The binder covered a largely helical surface of the protein adenylyltransferase MntA. One side of this site offered aromatic and aliphatic side chains among charged ones near the C-terminus, and the other held a hydrophobic patch beside acidic strand residues.

The target sequence was: MQDKIPTIAELRELSLRLLTKIPYLKMLVLFGSRATGNINANSDWDFAVLYDEEKYNLYIQNNPLAAFVIPGILGEIFKINSDKIDIVELNHCSKLIAHFVARDGKVLYEEPGDEFDKFQQRVLLSNTEIKKIEKTKLENIENFLQRWGV

The starting design, a 92-residue minibinder, was: MRLYEFFFVDDPEEDDAGLERTMEFVRSAARRRFGGGRTPRGRRAISRVIRRFADFARRLPIGPLTRDEVEERLRAKLAEALDQAEAEAAAE

Predicted starting complex, target first:
Amino acid sequence: MQDKIPTIAELRELSLRLLTKIPYLKMLVLFGSRATGNINANSDWDFAVLYDEEKYNLYIQNNPLAAFVIPGILGEIFKINSDKIDIVELNHCSKLIAHFVARDGKVLYEEPGDEFDKFQQRVLLSNTEIKKIEKTKLENIENFLQRWGV
Amino acid sequence: MRLYEFFFVDDPEEDDAGLERTMEFVRSAARRRFGGGRTPRGRRAISRVIRRFADFARRLPIGPLTRDEVEERLRAKLAEALDQAEAEAAAE
């Protein structure tokens, strides 16, 4: 028996089928180790989604659990284990996560109009901005250790 | 549990929650190894694990690593810190 992990090209072809199941999808990006090629045996599938907010809000009025079924939809269409799928919603994510997706991501689907390029221009951080975030996290770590008496 | 939450969370409204969840996981692992901190020796060992893990984590570069690579390095450091603290506690 041969397990076949889909290639990026295969994922892009299969992604054309997503709009029938996720009509509010503006963009789907693979990121993380499977996008960069640093795969280990148990690597998760990290997908980022960008939704059209207006379409999404209308859709959930009759489909209130819509976001919860996304891993199952992707698993079925891509023929991968949905329990290994993590979803990041780019509409509501941290600046660092957005930066990683923009820097390392491989676009699987986007609406016409250069959605990924627009996303990158909006979210990519400079080295200076990254260092400021790192400094804030270092300060938070020190405050946490003081609180715990460590 | 994902230790990389130490650096960032997926939800901007929970920016510090990832740090707390990760550090509680680390503390719990240390407490399991060192008798729940019932003795001063155990409590010192737990503190060493927590401090060493935090010191390592704050020096990881965010930019060049994927989340999986960060996770692997954090888990390896936790295991190392637990083993090191155990050897030190045995020598006290």

All structures and binding effects here were predicted by a model, and experiments might show otherwise. Each round made replacements in the template, the best binder up to that point, and was compared with it.

Round 1 combined R2S in a loop, D16T in helix 1 and E72V in helix 3. The starting design could not be placed reliably on the target, so the old contacts were unknown. Predicted affinity fell, and the template stayed. The variant's placement was also uncertain, leaving no structural explanation.

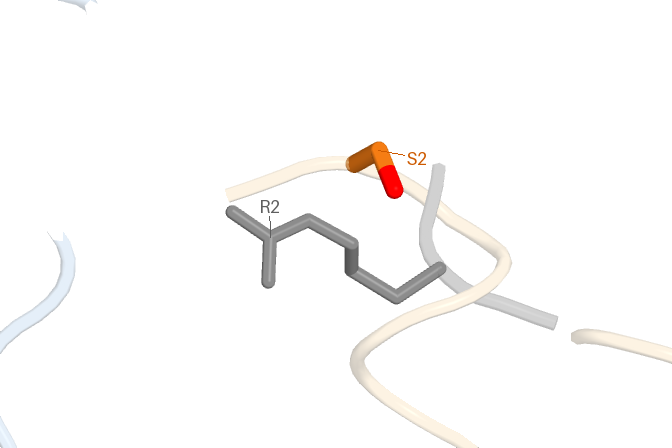
R2S, with the old binder laid onto the new pose, the old side chain gray and the new orange; target residues, blue in other close-ups, are too distant to appear. In every panel, a dashed line is a polar contact in that particular model; the text follows the consensus of the predictions, so the two can differ.

Round 2 tried R27V in helix 1 and T66H in a loop, again with no known contacts. The variant was predicted to bind more weakly, though with some doubt, and was dropped. It too lacked a dependable binding mode.

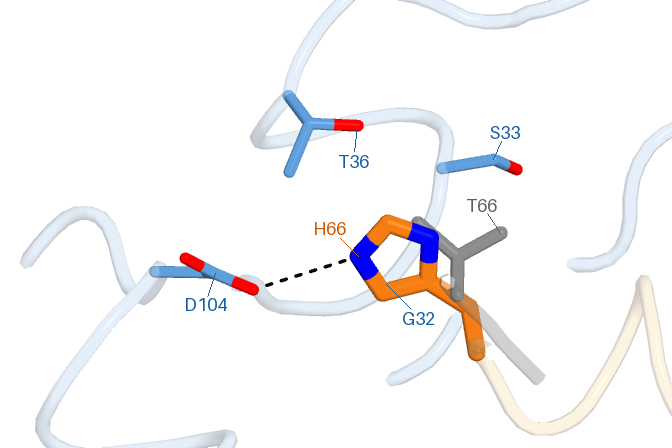
T66H with target G32, S33, T36 and D104.

Round 3 put P12I in helix 1 and M in place of R in helix 3 (R67M). Computed binding went up, and this became the template, now with a defined pose. Binder M67 lay against target F31, I97 and F100, while binder I12 made no lasting contact. Covering that hydrophobic patch may have helped, as may removing a proline from a helix.

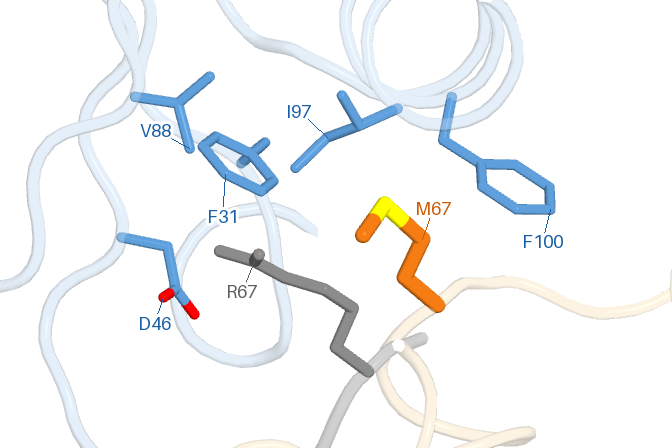
R67M with target F31, D46, V88, I97 and F100.

Round 4 changed three residues that had no consistent contact: D15M in helix 1, A57L in helix 2 and P64E in a loop. Predicted affinity rose sharply, and all three were carried forward. Binder M15 packed against target K137, N140 and I141, L57 met target L145, and E64 formed a salt bridge with target R103. The pose shifted, adding backbone hydrogen bonds from binder F7 and F8 to target K137 and S94, respectively. More buried nonpolar surface probably contributed, though no single replacement could be credited.

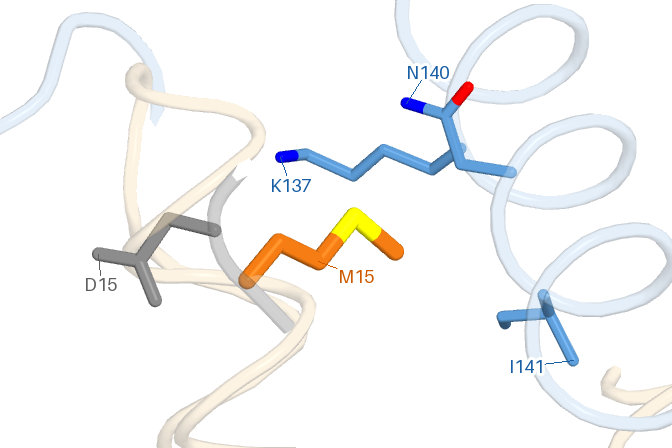
D15M with target K137, N140 and I141, the old binder laid onto the new pose.

Round 5 paired R58N with L60H. In helix 2, R58 had formed a salt bridge with target E142, touched L145 and hydrogen-bonded to the V150 backbone; binder loop residue L60 had grazed target L138. The pair was predicted to destabilize the complex and was set aside. N58 kept only packing against target E142, and H60 remained peripheral. Asparagine, short and neutral, probably could not stand in for arginine.

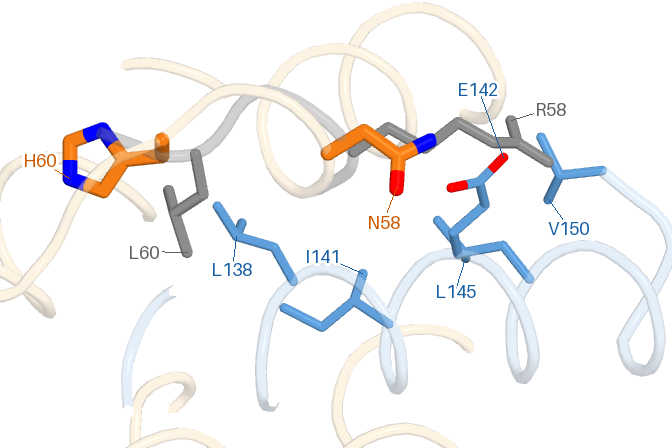
R58N and L60H with target L138, I141, E142, L145 and V150.

Round 6 made V9Y and D16W. The V9 backbone had bonded to target K137, and D16 had touched target F144 and paired with R147. Computed binding went down, so neither was kept. Y9 preserved the backbone bond, while W16 spread over target N143, F144 and R147. That added packing may not have repaid the lost salt bridge.

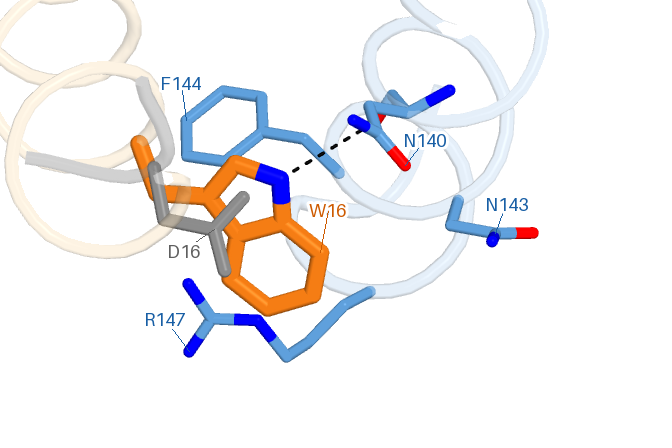
D16W with target N140, N143, F144 and R147.

Round 7 brought F8I, D10S and A54M. Loop residue F8 had rested on target L96, I97 and F100, D10 had hydrogen-bonded to the target K95 backbone, and A54 in helix 2 had faced target L145 and V150. The variant was predicted to bind far more weakly and was discarded. It could no longer be positioned with confidence. Losing the ring, shortening the aspartate or crowding the alanine's space could each have been responsible.

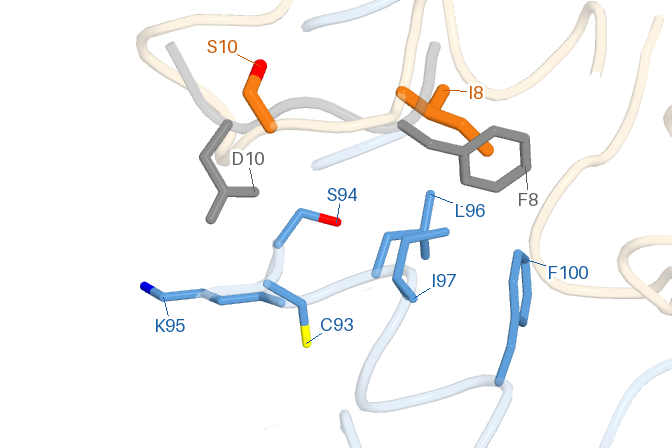
F8I and D10S with target C93, S94, K95, L96, I97 and F100.

Round 8 tested F8Y alone, on the ring that covered target L96, I97 and F100. Predicted affinity held about level, and the template kept phenylalanine. Tyrosine retained that packing and the backbone bond to target S94, suggesting room for a hydroxyl but no use for it.

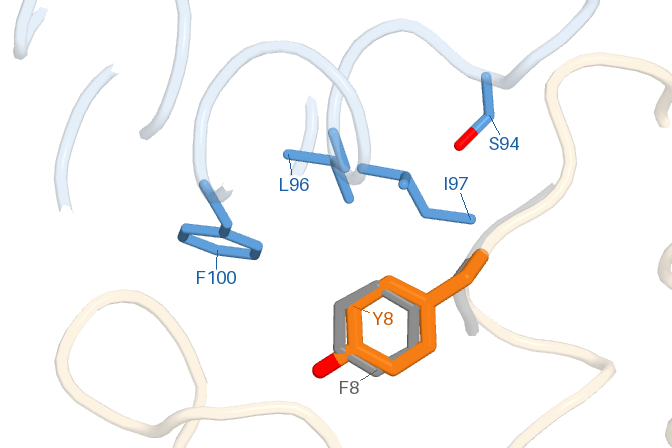
F8Y with target S94, L96, I97 and F100.

Round 9 applied M67R, restoring the starting residue where methionine had touched target F31 and I97. Computed binding went up slightly, giving a new template. R67 still touched target I97 and formed salt bridges with D46 and D86, so a long cation apparently suited this acidic edge. In hindsight, this pointed to P12I as the likelier source of the gain in round 3.

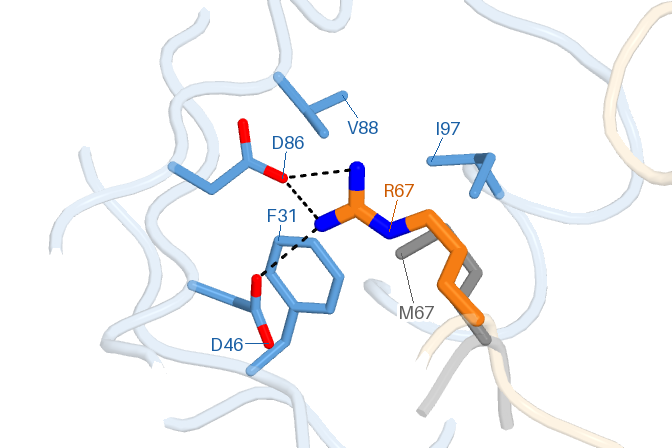
M67R with target F31, D46, D86, V88 and I97.

Round 10 replaced that salt-bridging arginine through R67Y. Predicted affinity fell, and arginine stayed. Tyrosine lay across target F31, D46, D86, V88 and I97 and hydrogen-bonded to D86, but charge pairing seemed to matter more than breadth of contact.

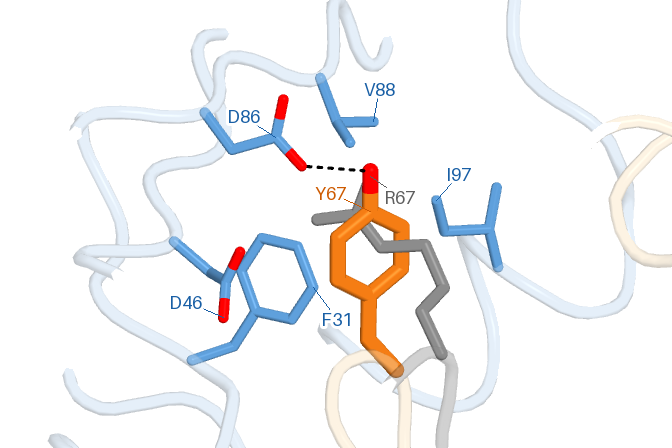
R67Y with target F31, D46, D86, V88 and I97.

Round 11 combined L19V in helix 1 with the loop replacements I62K and G63F. L19 had contacted target I141 and F144, I62 had lain along target E134, K137 and L138, and G63 had brushed target F100 and I130. The set was predicted to destabilize the complex and was not adopted. F63 made broad new contacts, but V19 lost target I141 and K62 lost target K137. A shorter side chain and a lysine near another lysine may have outweighed anything the ring added.

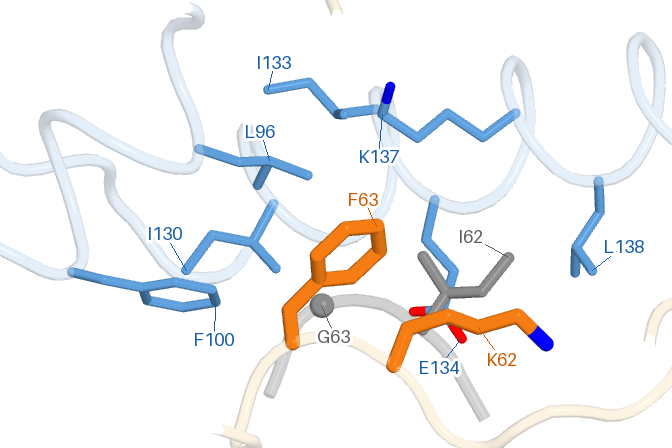
G63F and I62K with target L96, F100, I130, I133, E134, K137 and L138.

Round 12 introduced R2N, D10N and M23D. R2 had paired with target D86, D10 had engaged target S94 and K95, and M23 in helix 1 had leaned on target L145 and W148. Computed binding dropped steeply, leaving the template unchanged. No reliable pose remained. A carboxylate facing hydrophobic residues was a plausible cause, although both asparagines also removed interface charges.

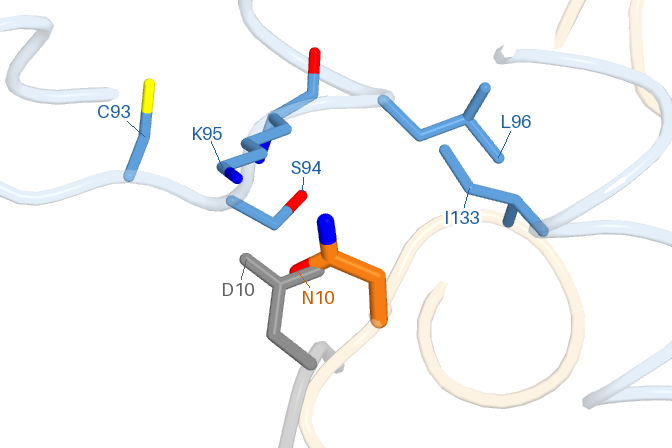
D10N with target C93, S94, K95, L96 and I133.

Round 13 tried F7W, I50M and L57W. Loop residue F7 had bonded through its backbone to target K137, while in helix 2, I50 had touched target W148 and L57 target L145. This design was predicted to bind more weakly and was dropped. M50 kept its contact and both tryptophans reached target I141, but binder F6, D16 and M23 lost packing on target I141, F144 and L145, respectively. The large rings may have displaced their neighbours.

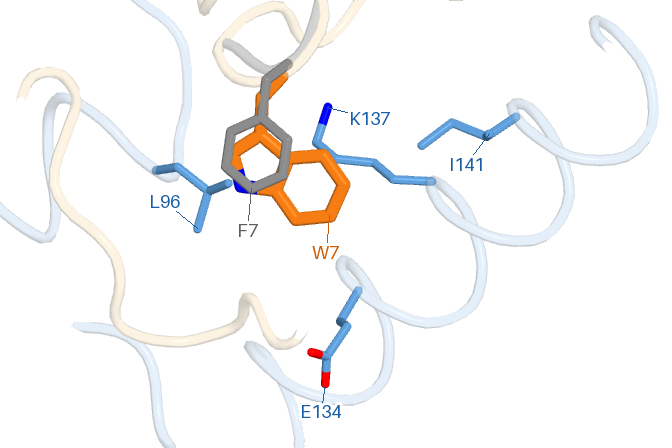
F7W with target L96, E134, K137 and I141.

Round 14 made F7A alone, where phenylalanine's only steady contact had been that backbone bond. The replacement was predicted to stabilize the complex and entered the template. A7 only skimmed target L96 and K137. Elsewhere, binder D16 gained a hydrogen bond to target N140, and binder E64 switched from target R103 to K131. Alanine's own contacts did not explain the gain; shedding bulk perhaps let the loop settle.

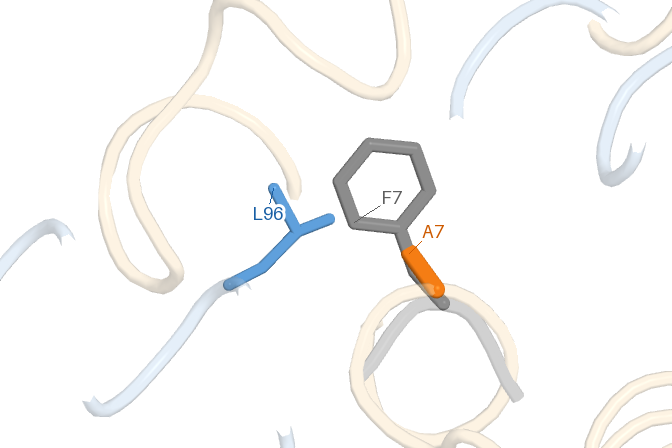
F7A with target L96.

Round 15 tested I62Q, at a residue that had packed against target E134 and K137. Predicted affinity fell, so isoleucine remained. Glutamine kept those contacts and added target L138 and I141, while binder F6 and F8 lost some packing. A polar amide was probably costly to bury among those aliphatic side chains.

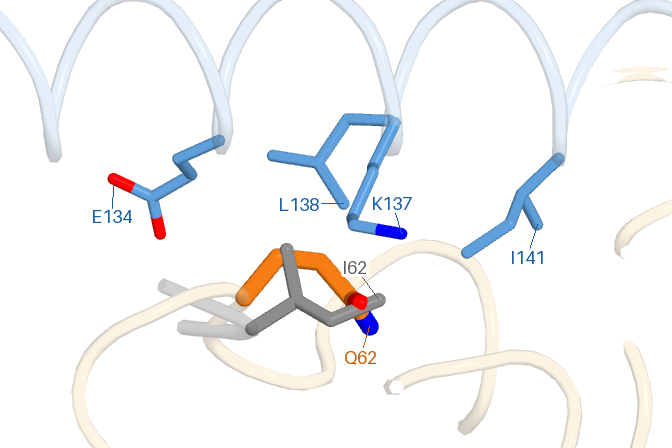
I62Q with target E134, K137, L138 and I141.

Round 16 placed E20L in helix 1, where glutamate had touched target F144 and hydrogen-bonded to W148. Computed binding was essentially unchanged, and the template stood. Leucine kept the F144 contact without the hydrogen bond, which suggested that the bond was worth little.

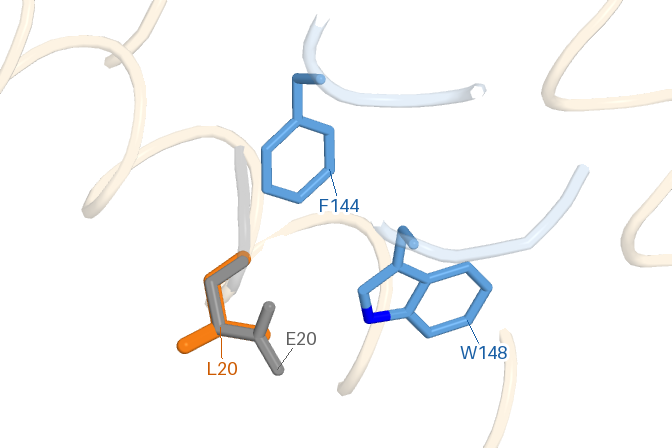
E20L with target F144 and W148.

Round 17 made E64Y, where glutamate had paired with target K131 while lying near the like charge of target E134. Predicted affinity hardly moved, and glutamate was retained. Tyrosine settled against target I130 and E134, perhaps an even trade for a mix of attraction and repulsion.

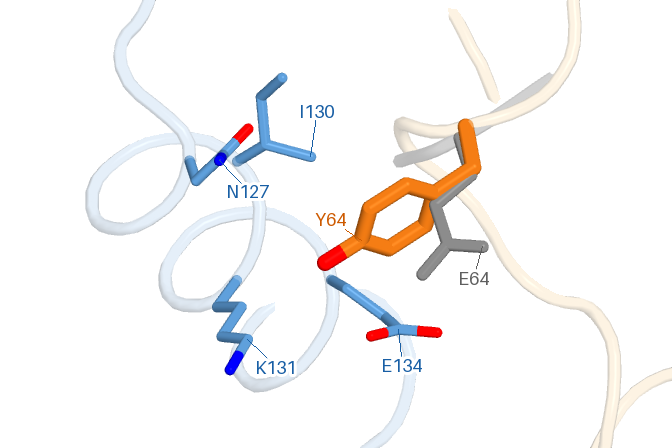
E64Y with target N127, I130, K131 and E134.

Round 18 tried R67L, where arginine had been touching target F31 and I97 and pairing with D46. The variant was predicted to bind more weakly and was set aside. Leucine reached only target I97, probably lacking both the length and the charge for this site.

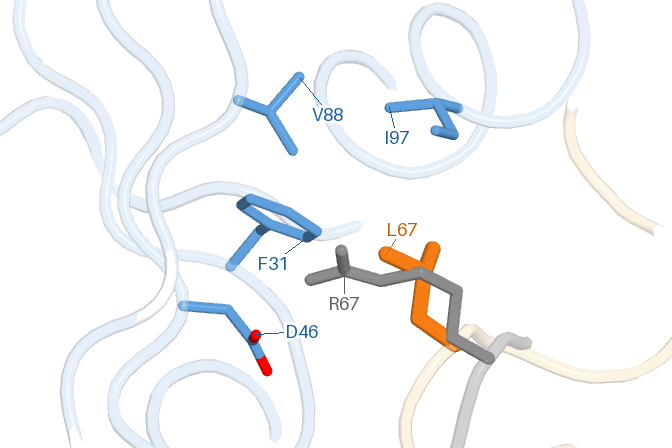
R67L with target F31, D46, V88 and I97.

The best design overall was the template from round 14, which carried F7A, P12I, D15M, A57L and P64E and was predicted to bind far more tightly than the start.

Its sequence was: MRLYEFAFVDDIEEMDAGLERTMEFVRSAARRRFGGGRTPRGRRAISRVIRRFADFLRRLPIGELTRDEVEERLRAKLAEALDQAEAEAAAE

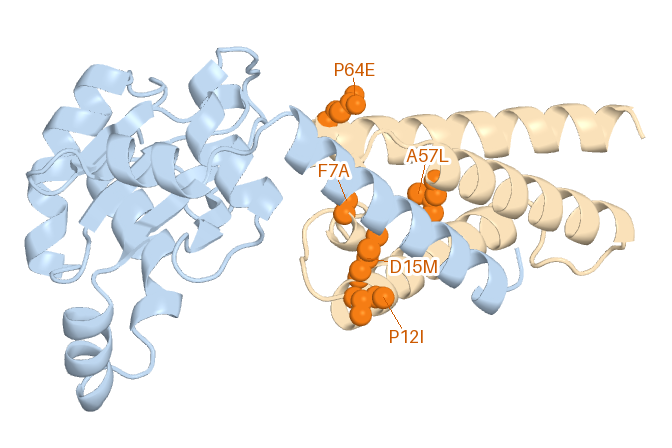
The whole final complex, with the target pale blue, the binder pale orange and side chains that differ from the start as orange spheres.

The predictions favored a binder that covered both hydrophobic areas of the site. Binder M15, L19, M23, I50, A54 and L57 formed a nonpolar face over target I141, F144, L145 and W148, and an aromatic residue at binder position 8, phenylalanine or tyrosine, covered target L96, I97 and F100. Matching charges lined the edges: binder R67 by target D46, binder D16 by target R147 and binder R58 by target E142. Only the first of those pairings was tested in isolation. In the binder's loops, the predictions preferred alanine at 7 and isoleucine at 62, while positions 20 and 64 each tolerated a very different side chain.

They disfavored neutral residues at binder position 67 and polar ones at 62. Combined replacements also cautioned, less directly, against a charge at 23, losing the ring at 8 or the aspartate at 10, and tryptophan at 7, 16 or 57. Larger side chains repeatedly touched more of the target without raising predicted affinity.